# Fitting a helical minibinder to the ATP synthase epsilon chain

A binder at this site on the ATP synthase epsilon chain faces a mixed surface, where nonpolar side chains lie across β-strands among charged and polar groups. Covering the nonpolar area releases water favorably, but any polar group covered along with it needs a new partner.

Target sequence: MSALKVELVAADRKVWEGEAASVSARSIDGELGILPGHTPLLGVLVTGDVRIHTGGGTETVTIDSGFLSVDHDRVVIVADNVDAASLTSAQTA

Starting minibinder, 86 residues: SDDMRRMVVLMFMMYKILKKIKELKGIGKEELKKEFEKDAKELLELLKRNITPSTIEIFDQFFDILFEVYEEIAKDVYKKYKKIVQ

All structures and outcomes here were computed, and none was checked by experiment. Each mutant was made from the best design so far, the incumbent, and compared with it. Residues belong to the binder unless marked as the target's. In the starting model, helix 1 lay across the target's strands, while helix 3 met the region around target Pro40 and Leu42.

## 1. p.Tyr15Asn/p.Ile65Glu

From what the model said, p.Tyr15Asn/p.Ile65Glu likely diminished binding greatly. Tyr15, on helix 1, had hydrogen-bonded to target Ser65 and Asp80 and covered target Gly66 and Phe67. Ile65, on helix 3, had rested against target Leu42 and Phe67. The mutant could not be placed reliably. Removing a ring and putting a charge beside nonpolar groups could both have hurt.

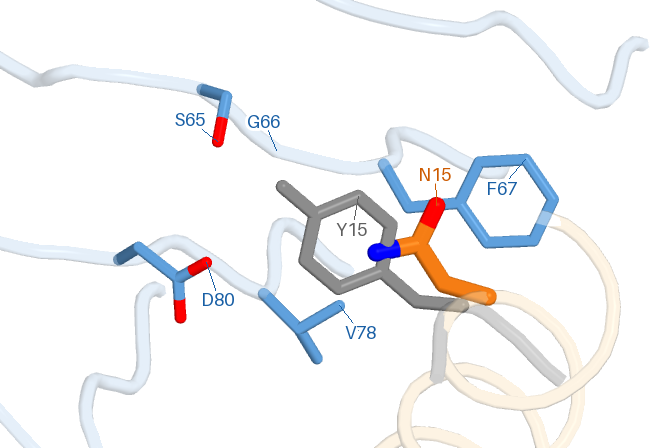
Replacement p.Tyr15Asn is laid onto the earlier pose, with the old side chain gray, the new one orange, and target residues including Ser65, Phe67 and Asp80 blue. In every panel, a dashed line is a polar contact in that particular model; the text counts only contacts that most of the models share.

## 2. p.Val8Ala/p.Glu57Arg

The modelled interface after p.Val8Ala/p.Glu57Arg was plausibly more stable, and this mutant became the incumbent. On helix 1, Val8 had pressed against target Val9 and Val76, which Ala8 only grazed. On helix 3, Glu57 had leaned on target Pro40, whereas Arg57 formed a salt bridge with target Asp71. Elsewhere, Phe62 reached target Phe67, and Gln61 lost its hydrogen bond to the backbone of target Leu42. The new charge pair is an attractive explanation, although the two replacements were not separated.

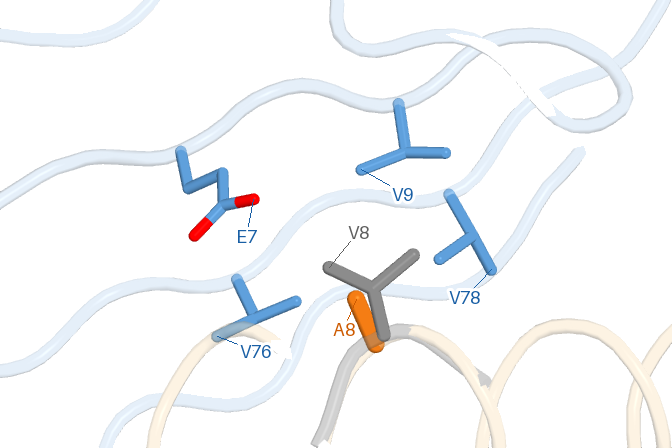
Replacement p.Val8Ala is shown with target Glu7, Val9, Val76 and Val78.

## 3. p.Met7Arg

For the binder carrying p.Met7Arg, predicted association was favored over the incumbent, and the replacement was carried forward. Met7, on helix 1, had simply touched target Val76. Arg7 kept that contact and added hydrogen bonds to target Ser69 and the backbone of target Asp71 and Arg74. Arginine probably suited this spot because its hydrocarbon stem could stand in for methionine while its tip donated hydrogen bonds.

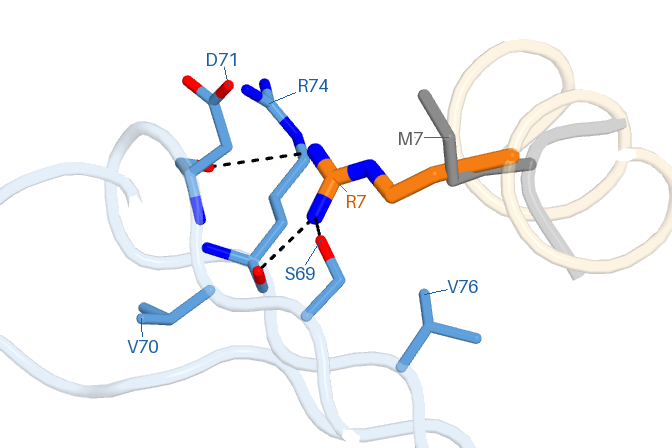
Replacement p.Met7Arg is shown with target Ser69, Asp71, Arg74 and Val76.

## 4. p.Met4Lys/p.Ala8Tyr

Under p.Met4Lys/p.Ala8Tyr, predicted affinity moved sharply downward. Met4, early in helix 1, had spread over target Lys5, Val6, Glu7, Arg74 and Val76. Lys4 engaged only target Glu7, forming a salt bridge. Tyr8 hydrogen-bonded to the same glutamate and lay against target Val9 and Val76. Meanwhile, Arg7 and Gln61 each lost a hydrogen bond to the target backbone, so the new interactions apparently came at the expense of established ones.

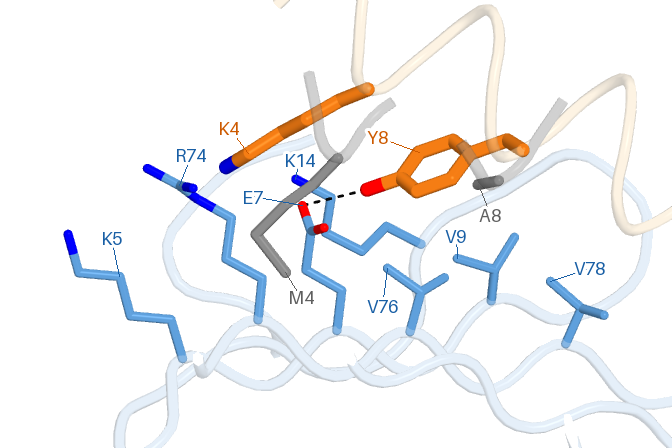
Replacements p.Met4Lys/p.Ala8Tyr are shown with target Lys5, Glu7, Val9, Arg74 and Val76.

## 5. p.Met4Trp/p.Met14Phe

The computed consequence of p.Met4Trp/p.Met14Phe was greatly weakened binding. Met4 had bridged the strands bearing target Glu7 and Val76, and Met14, further along helix 1, had met target Phe67. No dependable arrangement emerged for the mutant. Rigid rings may have fitted poorly where flexible methionines could adapt, but either replacement could have been responsible.

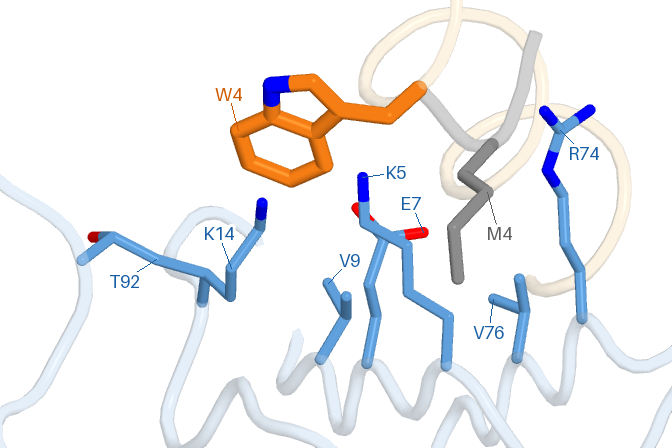
Replacement p.Met4Trp is shown with target Lys5, Glu7, Arg74 and Val76.

## 6. p.Gln61Glu

According to the model, p.Gln61Glu likely diminished binding severely. Gln61, on helix 3, had hydrogen-bonded to the backbone of target Pro40 and nestled against target Leu41 and Leu42. Glu61 touched only target Leu42 and bonded to its backbone instead. The two side chains are nearly the same shape, but charged glutamate cannot donate a hydrogen bond and is costlier to strip of water, which probably mattered beside these leucines.

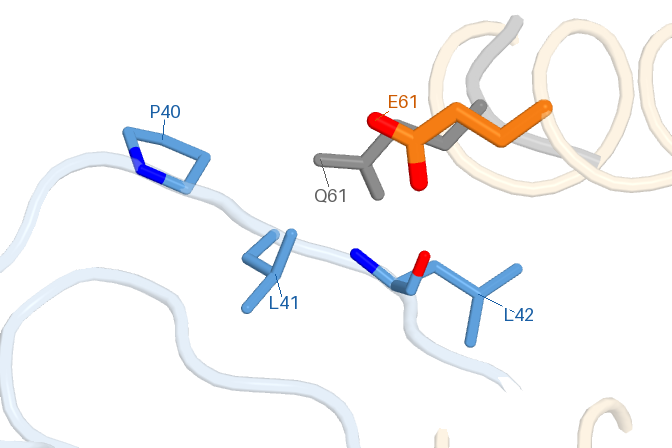
Replacement p.Gln61Glu is shown with target Pro40, Leu41 and Leu42.

## 7. p.Met4Tyr

The predicted interface after p.Met4Tyr was plausibly far less stable. Tyr4 kept most of methionine's neighbors and gained a hydrogen bond to the backbone of target Lys5, losing only target Val6. These contacts do not explain so large a decline, though the ring may have fitted less comfortably than a flexible chain. An added hydrogen bond did not guarantee a better design.

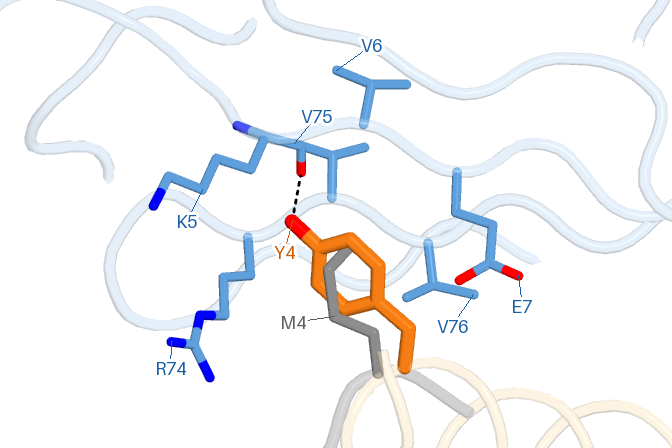
Replacement p.Met4Tyr is shown with target Lys5, Val6, Glu7, Arg74 and Val76.

## 8. p.Met14Ile/p.Tyr15Thr

For the binder carrying p.Met14Ile/p.Tyr15Thr, computed association was strongly disfavored relative to the incumbent. Both original helix 1 residues had contacted target Phe67, and Tyr15 had also hydrogen-bonded to target Ser65 and Asp80. The mutant's placement was too uncertain to read. Isoleucine and threonine have less reach and branch close to the backbone, so they may have left the target's ring uncovered.

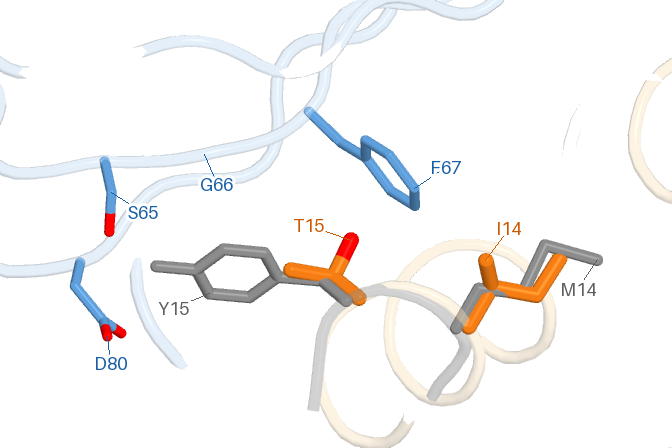
Replacements p.Met14Ile/p.Tyr15Thr are laid onto the earlier pose beside target Ser65, Gly66, Phe67 and Asp80.

## 9. p.Arg5Trp/p.Lys19Arg

Under p.Arg5Trp/p.Lys19Arg, expected affinity fell steeply. On helix 1, Arg5 had only brushed target Glu7, while Trp5 settled against target Val9. Arg19 preserved the salt bridge that Lys19 had made with target Asp80. Nothing in these contacts accounts for the loss, and it cannot be assigned to either replacement alone.

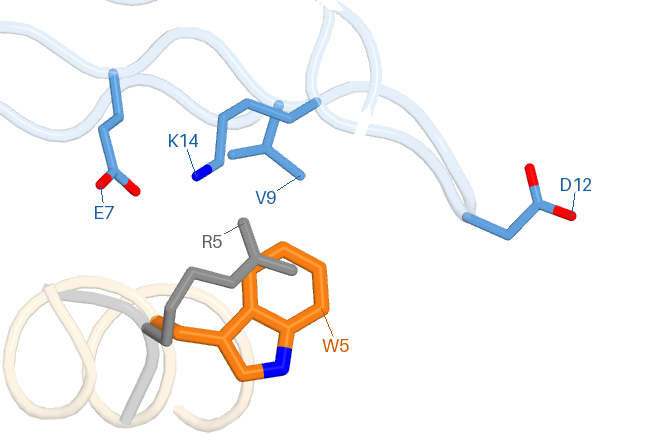
Replacement p.Arg5Trp is shown with target Glu7, Val9, Asp12 and Lys14.

## 10. p.Ile65Val

The predicted consequence of p.Ile65Val was much weaker binding. Ile65 had fitted against target Leu42, Val44 and Phe67, but Val65, one carbon smaller, just skimmed target Val44. Along helix 3, Arg57 lost contact with target Pro40, Ile58 with target Leu42, and Gln61 lost its hydrogen bond to the target backbone. Isoleucine's extra reach therefore seemed to help seat the whole helix.

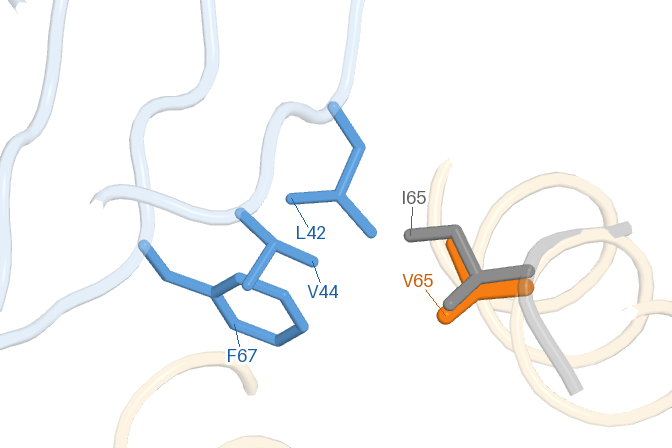
Replacement p.Ile65Val is shown with target Leu42, Val44 and Phe67.

## 11. p.Met4Tyr/p.Ile65Leu

The model indicated that p.Met4Tyr/p.Ile65Leu likely diminished binding greatly. Tyr4 again bonded to the backbone of target Lys5 and gave up target Val6. Leu65 retained target Leu42 and Phe67 but missed target Val44. Because p.Met4Tyr had been very damaging alone, this mutant revealed little about leucine at position 65.

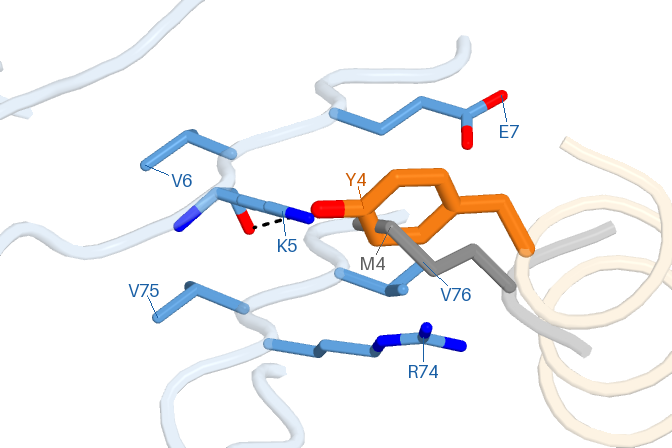
Replacement p.Met4Tyr is shown with target Lys5, Val6, Glu7, Arg74 and Val76.

## 12. p.Arg57Thr

The computed interface after p.Arg57Thr was plausibly less stable. Arg57 had lain against target Pro40 and paired with target Asp71. The short, neutral Thr57 made no salt bridge and scarcely reached the proline, and Ile65 slipped away from target Val44. This single replacement supported the idea that a long, positive side chain was useful here.

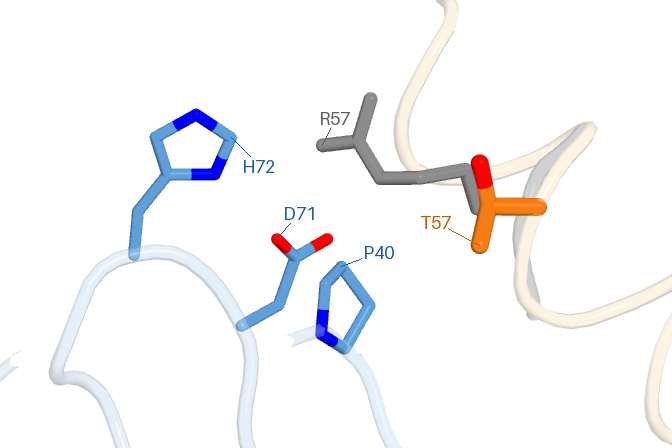
Replacement p.Arg57Thr is shown with target Pro40, Asp71 and His72.

## 13. p.Met11Ile/p.Phe12Pro

For the binder carrying p.Met11Ile/p.Phe12Pro, predicted association was heavily disfavored relative to the incumbent. Met11 had covered target Phe67, Leu68, Ser69, Val76 and Val78, and Ile11 kept all but the leucine. Pro12 touched target Val78, as Phe12 had, but lost target Ala11. These changes were modest for such a decline. Proline lacks a backbone amide hydrogen and may have strained helix 1, although its effect was not isolated.

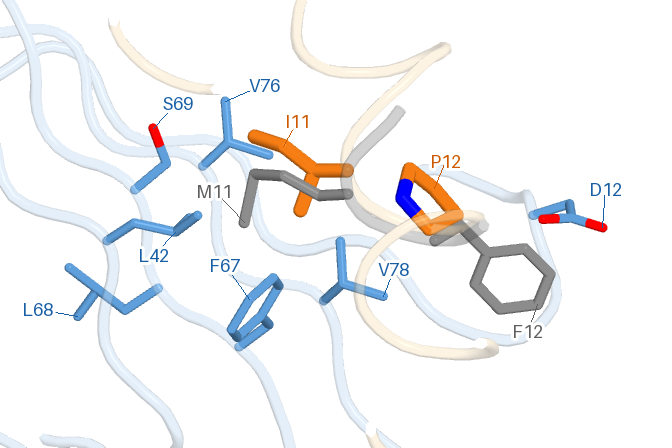
Replacements p.Met11Ile/p.Phe12Pro are shown with target Phe67, Leu68, Ser69, Val76 and Val78.

## 14. p.Met4Phe/p.Lys19Asn

Under p.Met4Phe/p.Lys19Asn, modelled affinity dropped sharply. Met4 had made broad contact around target Glu7 and Val76, and Lys19 had paired with target Asp80. The mutant yielded no trustworthy complex. Another ring at position 4 may have fitted badly, and neutral asparagine could not have reproduced the salt bridge.

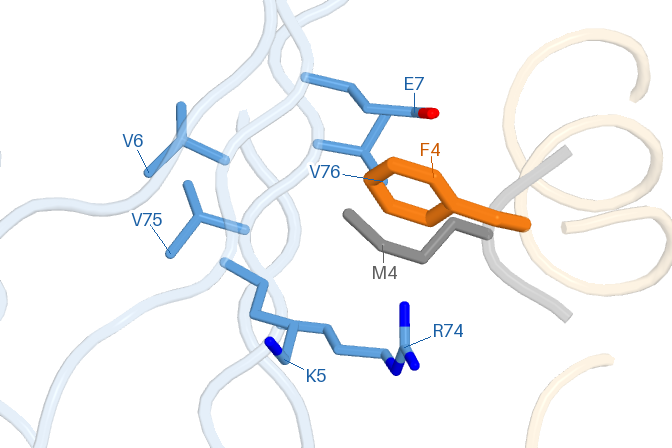
Replacement p.Met4Phe is shown with target Lys5, Glu7, Arg74 and Val76.

## 15. p.Met4Arg/p.Ala8Val

The expected consequence of p.Met4Arg/p.Ala8Val was weakened binding. Arg4 exchanged methionine's packing for salt bridges with target Glu7 and Glu17, but also approached the positive target Lys14 and Arg74. Val8 regained contact with target Val9, while Arg7 lost target Val76. Repulsion and lost packing may together have outweighed the new charge pairs.

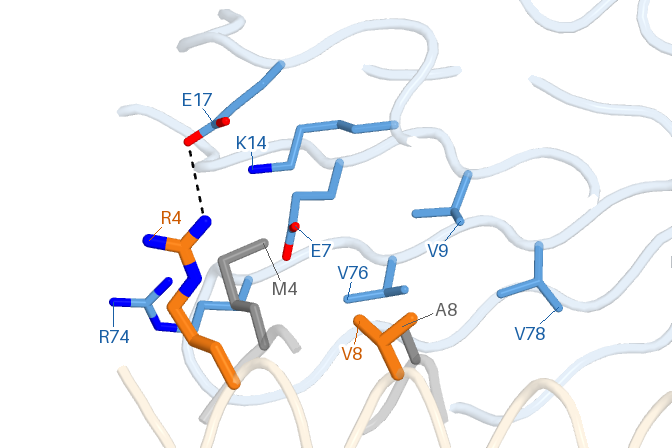
Replacements p.Met4Arg/p.Ala8Val are shown with target Glu7, Val9, Lys14, Glu17 and Arg74.

## 16. p.Ala8Ile/p.Gln61Tyr

By the model's account, p.Ala8Ile/p.Gln61Tyr likely diminished binding severely. Ala8 had sat lightly over target Val9, Val76 and Val78, and Gln61 had engaged target Pro40, Leu41 and Leu42. The mutant's position on the target remained unresolved. Added bulk on either helix may have crowded the interface, and glutamine's hydrogen-bonding amide was gone as well.

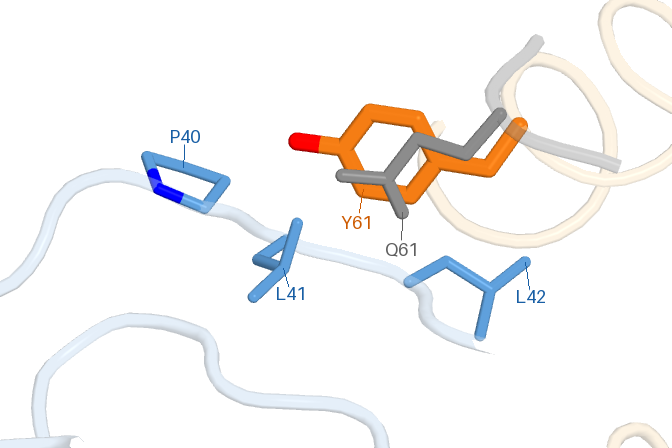
Replacement p.Gln61Tyr is shown with target Pro40, Leu41 and Leu42.

## 17. p.Phe12Thr/p.Ile58Leu

The predicted interface after p.Phe12Thr/p.Ile58Leu was plausibly more stable, and both replacements were kept. Phe12 had rested on target Ala11 and Val78, whereas Thr12 only brushed target Val9, Asp12 and Val78. On helix 3, Leu58 met target Leu42, as Ile58 had. Phe62 gained contact with target Phe67 as Ile65 lost it, and Tyr15 lost its hydrogen bond to target Asp80. The helices may have settled differently, but the contacts do not clearly explain the gain or credit either replacement.

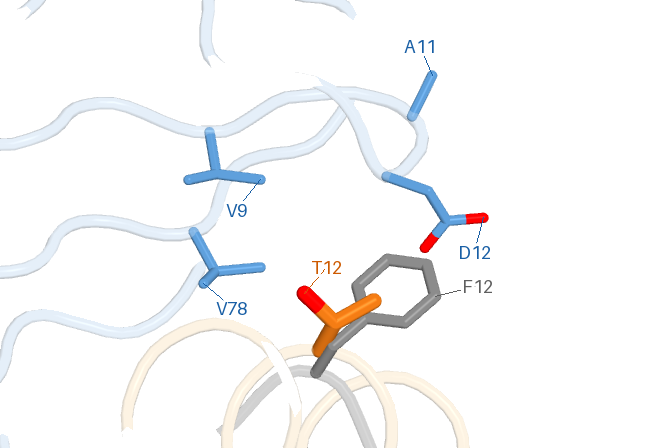
Replacement p.Phe12Thr is shown with target Val9, Ala11, Asp12 and Val78.

## What this target wants from a binder

The best design carried p.Met7Arg/p.Val8Ala/p.Phe12Thr/p.Glu57Arg/p.Ile58Leu. It was predicted to bind far better than the starting design, with a confidently modelled interface.

Final sequence: SDDMRRRAVLMTMMYKILKKIKELKGIGKEELKKEFEKDAKELLELLKRNITPSTIRLFDQFFDILFEVYEEIAKDVYKKYKKIVQ

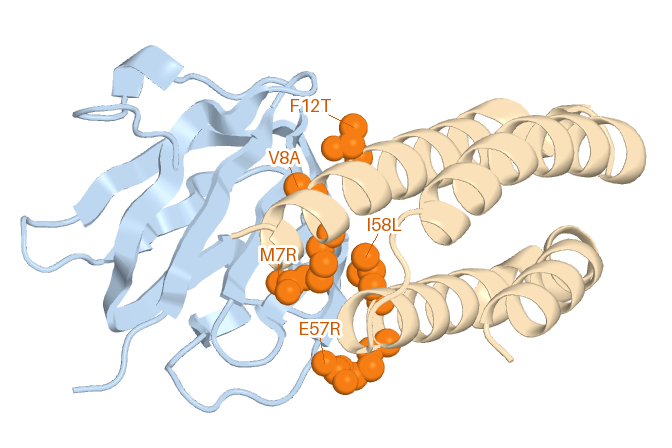
The whole final complex is shown with the target pale blue, the binder pale orange, and side chains that differ from the start as orange spheres.

The predictions favored a nonpolar center, with Met11, Met14, Tyr15, Leu18 and Phe62 gathered around target Phe67, and Leu58 and Ile65 against target Leu42. Single replacements favored flexible methionine over tyrosine at position 4, neutral glutamine over glutamate at 61, and isoleucine over the shorter valine at 65.

Around that center, they favored long, positive side chains: Arg7 to hydrogen-bond with target Ser69 and nearby backbone, and Arg57 to pair with target Asp71. The final model also held salt bridges from Asp3 to target Arg74, Lys16 to target Asp12, and Lys19 to target Asp80, though none was tested alone. Small residues were accommodated at positions 8 and 12.

On the less certain evidence of paired replacements, the predictions argued against other rings or positive charges at position 4, bulk at 8, proline within helix 1, short replacements for Tyr15, and a negative charge at 65.